Substitutions in a minibinder against a GFA family protein

The target is a GFA family protein from Myxococcia.

Target sequence: MVTGSCLCGGVAFEIDGRLSPIQYCHATRCRKATGSAFAAELVALASAFRWTRGETLVTTYEAPMLREPPIYRHSFCRVCGSSLPVALDGTDFVVLHAGALDGELETRPFRHIFVAQRAPWHTITDDMPQFEEHDAADKRLSRKRQR

Starting binder sequence: QRLRRLLRLRRFFREALLEFFQELRERFGMDFGTRGNGESLTDYFIDFFIENFFFRNGADLSDEEYIEKFLELASIFFSEEMVRILREILRRRQ

In silico complex, binder last:
Amino acid sequence: MVTGSCLCGGVAFEIDGRLSPIQYCHATRCRKATGSAFAAELVALASAFRWTRGETLVTTYEAPMLREPPIYRHSFCRVCGSSLPVALDGTDFVVLHAGALDGELETRPFRHIFVAQRAPWHTITDDMPQFEEHDAADKRLSRKRQR
Amino acid sequence: QRLRRLLRLRRFFREALLEFFQELRERFGMDFGTRGNGESLTDYFIDFFIENFFFRNGADLSDEEYIEKFLELASIFFSEEMVRILREILRRRQ
Repeated sequence: MVTGSCLCGGVAFEIDGRLSPIQYCHATRCRKATGSAFAAELVALASAFRWTRGETLVTTYEAPMLREPPIYRHSFCRVCGSSLPVALDGTDFVVLHAGALDGELETRPFRHIFVAQRAPWHTITDDMPQFEEHDAADKRLSRKRQR
Repeated sequence: QRLRRLLRLRRFFREALLEFFQELRERFGMDFGTRGNGESLTDYFIDFFIENFFFRNGADLSDEEYIEKFLELASIFFSEEMVRILREILRRRQ
């Protein structure tokens, strides 16, 4: 079981289940939601997730959709602004930013996604697999694009 | 029996995922590395996948319904091209 909280401590939660590996999401929406070069995100089953303090402080923003679902959602503490877990639309998972978790984790980062949207001032320096979206096939399509 | 069928299905999907990640390594050069304790992140992700799939789904689905639900779960994490690779592996292993 792992626990997490916001910066001010007004919101707390726990997850009693296996966490996914962490992925680094370079999508513009992830960068804007976090104010970071990328979001370090992961998922857990919603049924393994519980608020333990301050659920009424949780505010959720739903980004406008240009297409049908899935809808992008971002939850945060309305007092301190810290990112908090939110339902991943169309699934039984919550998604969260790993920085909200307390203590040591069994899971680790394993890939980058949406690297085509990477911040122009940021260079990826690790050797983790890089996906244009959720797959590396776009590296091959990038070669075709140069024709 | 239900338990024996579930154990067979868990093994079926686990073996398919092992082959799938091997295909990702061979076709796309993907090496996901290790956890802090030295264990494979691929094995960790397979465990996550299997545990969450069977926790979400009961024993009352047909084999074809299980396959489609499994591919739906995979689509949360992988592109259409990669999901097609996994579908071909599952079809072959049936």

All structures here are computer models, and every effect on binding is predicted from them rather than measured.

In round 1, F45Y alters the binder's second helix, where Phe45 rests against target Pro21 and Phe110. Is it positive, negative, or null for predicted affinity?

Result: Negative, most likely. Tyr45 hydrogen bonds to the backbone of target Arg108 and touches Ser20, Pro21 and Thr107, but the binder shifts, and both its residue 45 and Leu41 leave target Phe110. The new bond probably fails to repay that lost nonpolar contact. The starting design remains the parent sequence, the best so far.

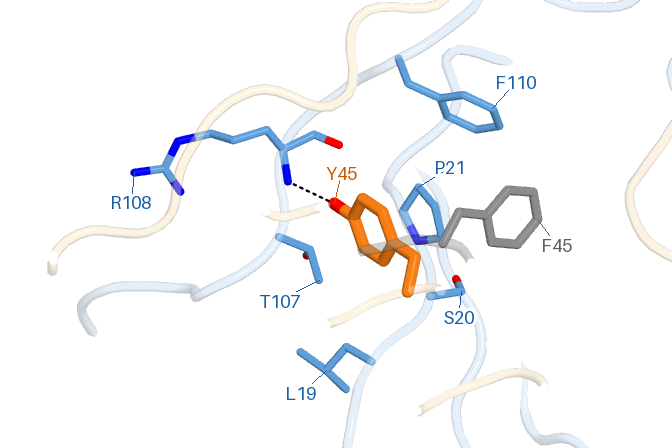
F45Y near target Pro21, Arg108 and Phe110, with the old side chain gray, the new one orange and target residues blue. The close-ups each come from a single predicted structure, whose polar contacts are dashed; the text follows the consensus of the predictions, so the two can differ.

Round 2 tries F77Y in the third helix. Binder Phe77 lies against target Val43, and its backbone hydrogen bonds to target Arg111. Does this push predicted affinity up or down?

Result: Down, sharply. The variant has no reliable modelled placement and is dropped. One possibility is that the added hydroxyl finds neither room nor a polar partner.

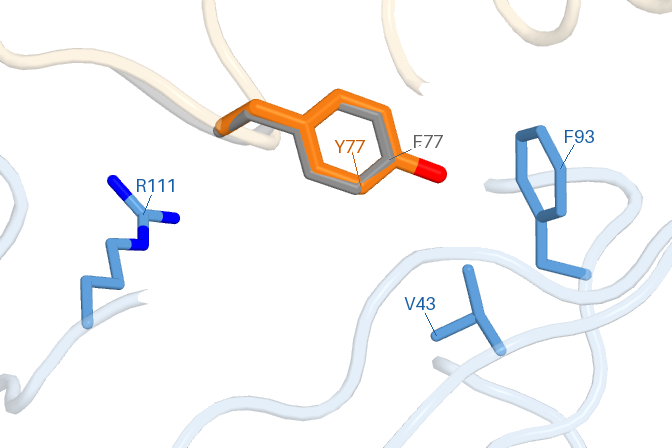
F77Y overlaid on the earlier pose, beside target Val43, Phe93 and Arg111.

Round 3 makes D31P in a binder loop, where Asp31 only grazes target Pro129. What is the verdict: tighter, looser, or the same predicted binding?

Result: Tighter. Pro31 also just grazes Pro129, but the binder shifts. Its Phe77 gains target Ser20, while its Phe28, Phe32 and Ser79 lose target Ala136, Pro129 and Asp135, respectively. Proline restricts the backbone and may favor a useful loop shape. D31P joins the parent sequence.

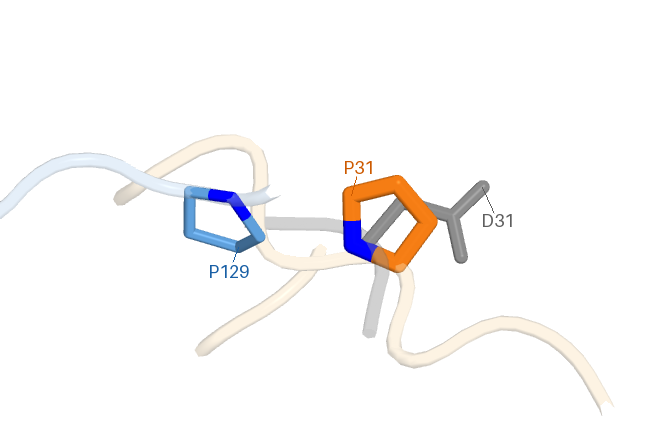
D31P beside target Pro129.

Round 4 brings S75A to the third helix, where binder Ser75 brushes target Ala136 and Ala137. Would you estimate that it improves, impairs, or maintains binding?

Result: Likely maintains it, by prediction. Ala75 brushes only Ala136, suggesting that the hydroxyl contributes little here. The parent sequence keeps serine.

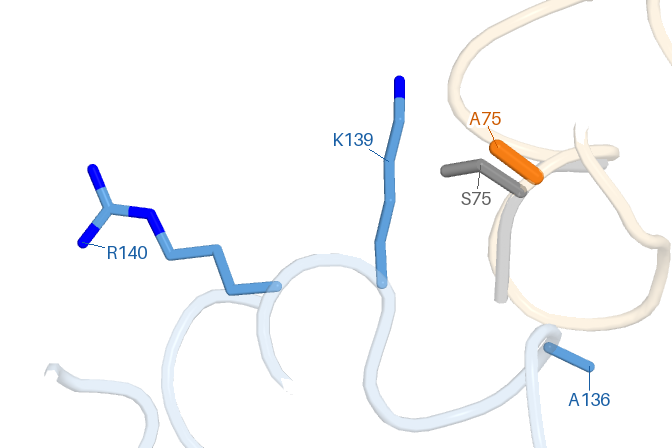
S75A near target Ala136, Lys139 and Arg140.

Round 5 combines R35G+Y44G+E51D+F77R. The binder's loop residue Arg35 hydrogen bonds to the backbone of target Glu106, near the like-charged Arg18. In the second helix, Tyr44 covers target Arg18, Leu19, Pro21, Glu106 and Thr107, and Glu51 forms a salt bridge with Arg18. Binder Phe77 meets target Ser20 and Val43. Is the set positive, negative, or null for predicted affinity?

Result: Strongly negative, most likely. No dependable complex emerges, and the set is discarded. Glycine may loosen the helix and arginine may bury a charge, but their effects cannot be separated.

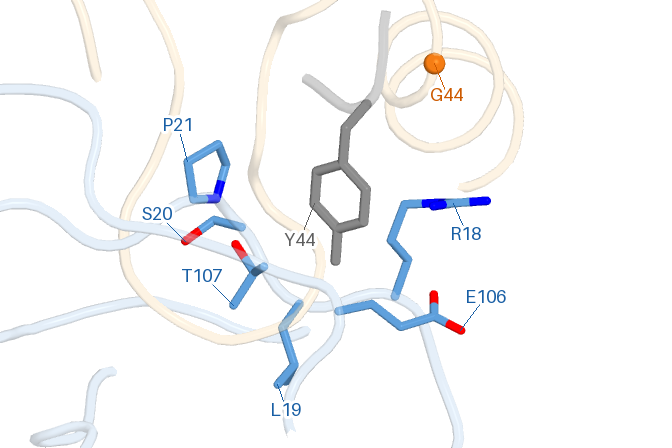
Y44G overlaid on the earlier pose, near target Arg18, Leu19 and Pro21.

Round 6 tests F32Y, at a binder loop residue that leans on target Phe110. In your opinion, does predicted affinity go up or down?

Result: Down. Tyr32 makes no lasting contact with the target, perhaps because its hydroxyl favors a more water-exposed position. The parent sequence retains Phe32.

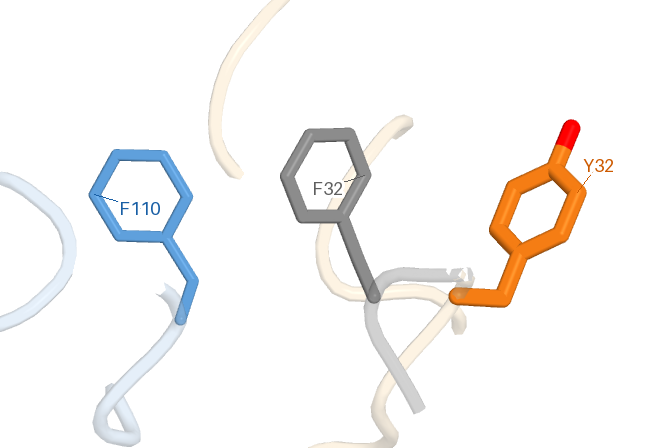
F32Y with target Phe110.

Round 7 applies E51Y+N52R+F78V+E80A. In the binder's second helix, Glu51 pairs with target Arg18, and Asn52 touches target Leu45 and Phe93. Loop residue Phe78 has no steady partner, and Glu80 in the fourth helix meets target Lys139. Is modelled binding tighter, looser, or the same?

Result: Much looser, with no trustworthy pose, so none is kept. Removing a salt bridge while adding positive charge near target Arg18 is a plausible contributor.

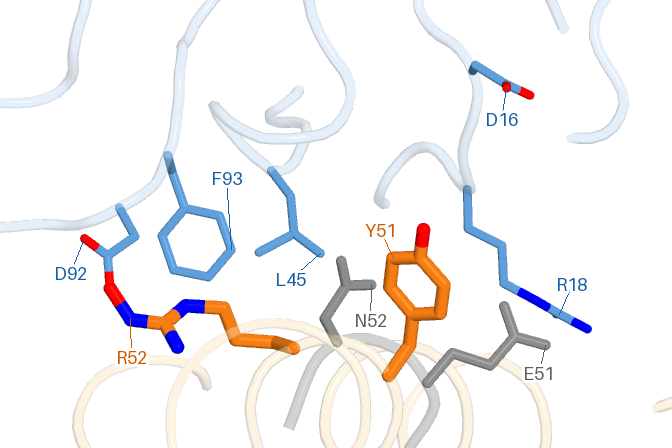
E51Y+N52R near target Arg18, Leu45 and Phe93.

Round 8 introduces N52L+E72I+F77I+F78Y. Binder Asn52 contacts target Leu45 and Phe93, and binder Phe77 contacts target Ser20 and Val43. Neither Glu72, in the third helix, nor Phe78 consistently reaches the target. Is the combination expected to improve, impair, or maintain binding?

Result: Likely impairs it, severely. The model cannot place this binder with confidence, and the parent sequence stands. Branched isoleucine may be a poor replacement for the flat ring at 77, though any of the changes could contribute.

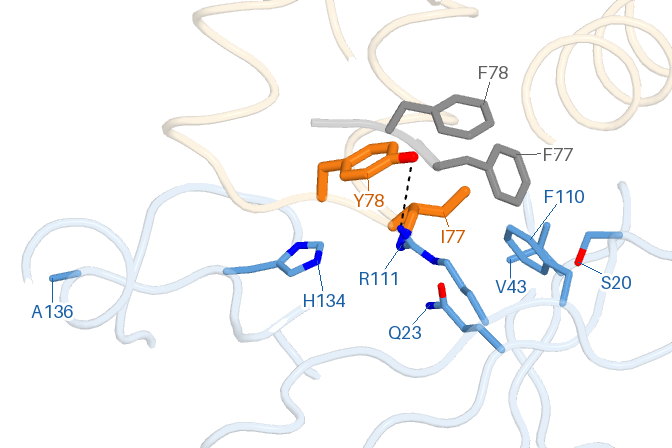
F77I+F78Y near target Ser20, Val43, Phe110 and Arg111.

Round 9 makes M30A+F32A+I76V+F78P. In the binder's loops, Met30 touches target Pro129 and Phe131, Phe32 touches target Phe110, and Phe78 lacks a regular contact. Ile76, in its third helix, sits against target Thr91 and Phe93. How does this rate for predicted affinity: positive, negative, or null?

Result: Very negative, most likely. No convincing pose is found, and the set is dropped. Trimming several nonpolar side chains probably removes packing, and proline may distort the loop.

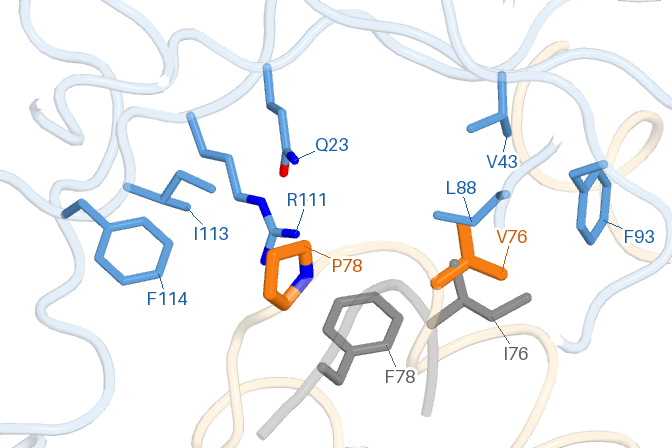
I76V+F78P near target Val43, Phe93 and Arg111.

Round 10 tries G36P+S40E+Y44I+F78Y. The binder's loop residue Gly36 skims target Arg108, while its Ser40, in the second helix, and Phe78 have no stable contacts. Binder Tyr44 spans the patch around target Pro21 and hydrogen bonds to the Leu19 backbone. Do these push predicted affinity up or down?

Result: Up. Pro36 settles against target Arg108 and Phe110, and Ile44 keeps only target Pro21. Glu40 has no steady partner, and Tyr78 lightly touches target Phe110, Arg111 and His134. As the binder shifts, its Phe28 reaches target Asp138, its Thr34 hydrogen bonds to target Asp127, and its Phe48 gains target Val43, while its Met30 and Phe32 lose their packing. A stiffer, better seated loop may explain the gain, though this round isolates no single substitution. All four enter the parent sequence.

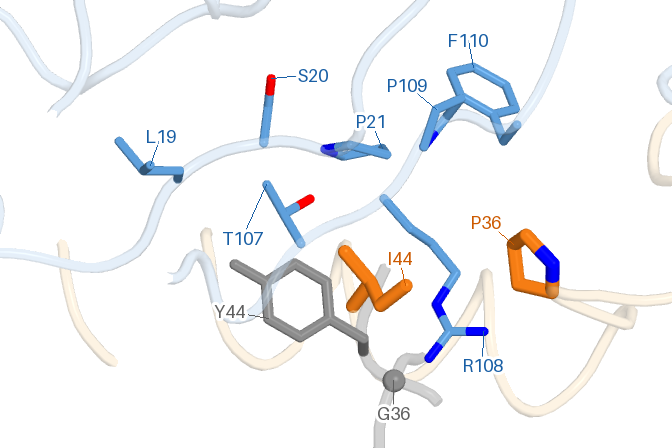
G36P+Y44I near target Pro21, Arg108 and Phe110.

Round 11 tests F21Y, at a binder residue with no persistent target contact. What is your verdict on predicted binding: tighter, looser, or the same?

Result: Looser. Tyr21 makes no steady contact either. The binder loses its Phe28, Thr34 and Leu41 contacts with target Asp138, Asp127 and Pro21, although its Met30 regains target Phe131. Nothing at position 21 directly explains this, but the hydroxyl may disturb the binder's own packing. Phe21 stays.

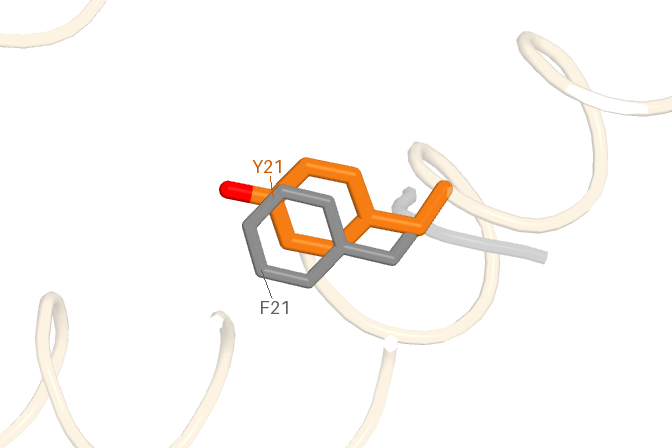
F21Y, with no target residue close enough to draw.

Round 12 makes E51K, reversing the charge of the binder's salt-bridge partner for target Arg18. Would you estimate that it improves, impairs, or maintains binding?

Result: Likely impairs it, by a large predicted margin. Lys51 still lies against Arg18, now placing two positive charges together. Binder Asn52 gains contact with that arginine and binder Asp47 loses it. Trading attraction for repulsion is the likely cause, and Glu51 is retained.

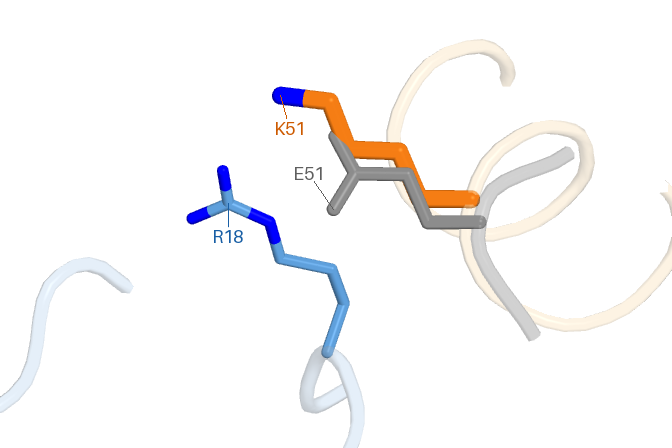
E51K beside target Arg18.

Round 13 tries D47E in the second helix, where binder Asp47 rests against target Arg18. Is it positive, negative, or null for predicted affinity?

Result: Negative, most likely. Glu47 still touches Arg18, but binder Glu51 loses its salt bridge and binder Phe48 loses target Val43. The longer acid may disturb the arrangement around the arginine despite its unchanged charge. The parent sequence keeps Asp47.

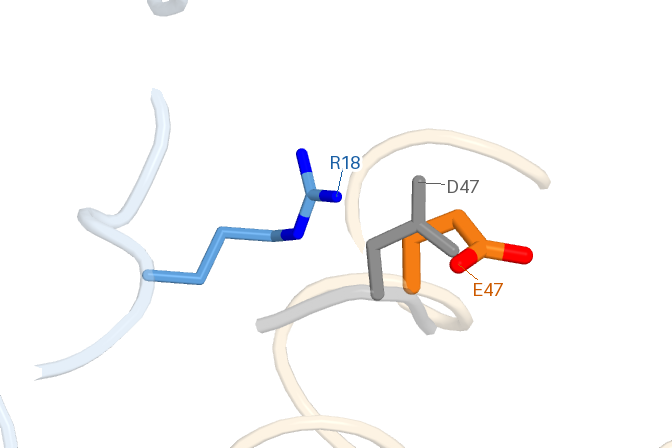
D47E beside target Arg18.

Round 14 combines F28L+F48Y+E51D+R56K. Phe28, in the binder's first helix, touches target Asp138. In its second helix, Phe48 nestles among target Arg18, Leu19, Ser20, Val43, Ala44 and Phe93, while Glu51 and Arg56 form salt bridges with target Arg18 and Asp16. Does predicted affinity move up or down?

Result: Far down. The variant finds no reliable placement and is set aside. Each substitution looks mild, but an enclosed hydroxyl and shorter charged side chains could together spoil the fit.

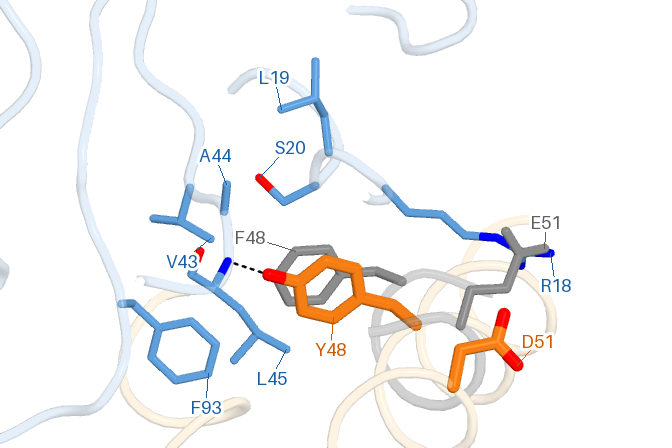
F48Y+E51D near target Arg18, Val43 and Phe93.

Round 15 applies F28Y+M30I+R35I+F48Y. Binder Phe28 meets target Asp138, and binder Phe48 occupies the patch around target Val43. In the binder's loop, Met30 grazes target Pro129 and Arg35 lies near the like-charged target Arg108. Is computed binding tighter, looser, or the same?

Result: Much looser, with no credible pose, so the parent sequence is unchanged. F48Y is shared with the previous round, which casts suspicion on it without isolating its effect.

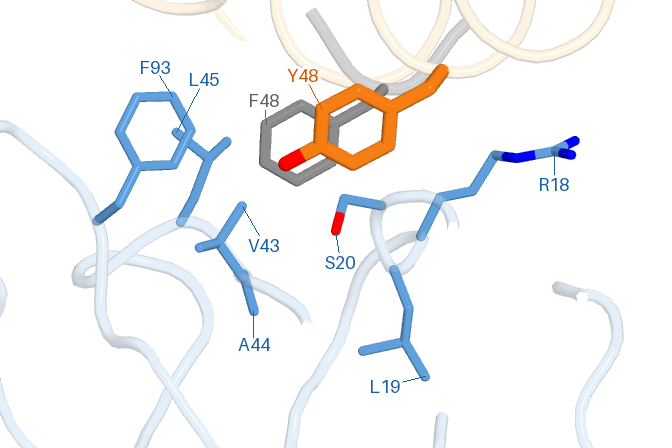
F48Y near target Leu19, Ser20, Val43 and Phe93.

Round 16 makes P36E in the binder loop, where Pro36 lies against target Arg108 and Phe110. Is it predicted to improve, impair, or maintain binding?

Result: Likely impairs it. Glu36 holds no steady contact, even with Arg108. The binder's Met30, Pro31 and Phe32 pick up contacts, but its Phe28 and Thr34 lose theirs. Proline's shape and rigidity seem more useful here than a complementary charge, and it stays.

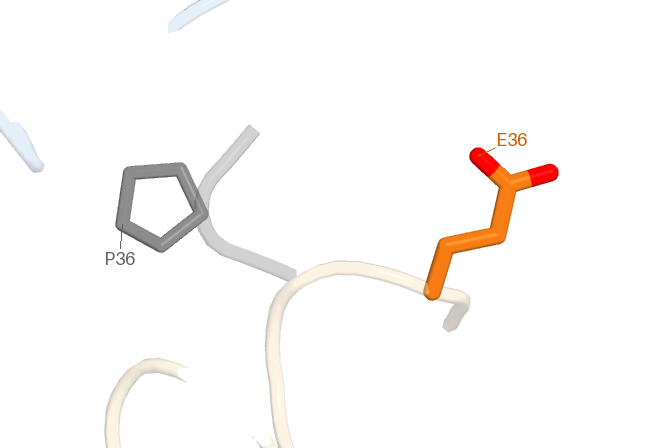
P36E with the old binder overlaid on the new pose and no target residue close enough to draw.

The best design overall comes from round 10. It carries D31P+G36P+S40E+Y44I+F78Y, has a confidently modelled interface, and is predicted to bind far better than the start.

Final binder sequence: QRLRRLLRLRRFFREALLEFFQELRERFGMPFGTRPNGEELTDIFIDFFIENFFFRNGADLSDEEYIEKFLELASIFYSEEMVRILREILRRRQ

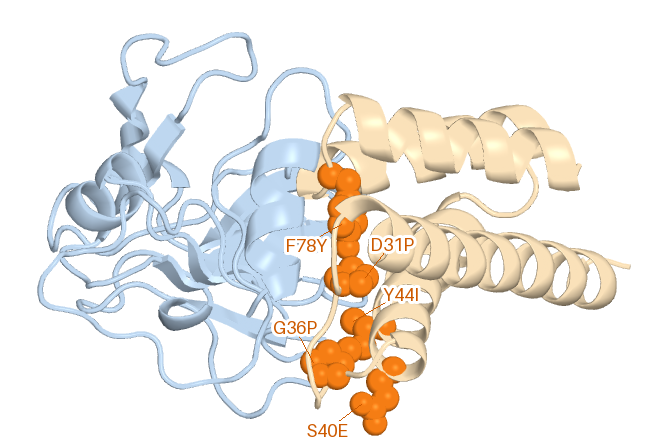
The whole final complex, with the target pale blue, the binder pale orange and side chains that differ from the start as orange spheres.

What does this target want from a binder? The predictions favor a nonpolar center, with binder Phe48 and Phe77 against target Ser20 and Val43. Around them, binder Leu41, Ile44 and Phe45 cover target Pro21, and binder Phe53, Leu73 and Ile76 cover target Phe93. Beside target Arg18, they favor glutamate at binder position 51 and the shorter aspartate at 47. Binder Arg56 and Lys69 pair with target Asp16 and Asp92, though neither is tested alone. In the binder loop, they favor proline at 31 and 36.

The predictions argue against a positive charge at binder position 51 and against tyrosine in place of phenylalanine at 21, 32, 45 and especially 77, and possibly at 48. Tyrosine is accommodated at 78, on the fringe, but the central positions appear best served by plain, nonpolar rings.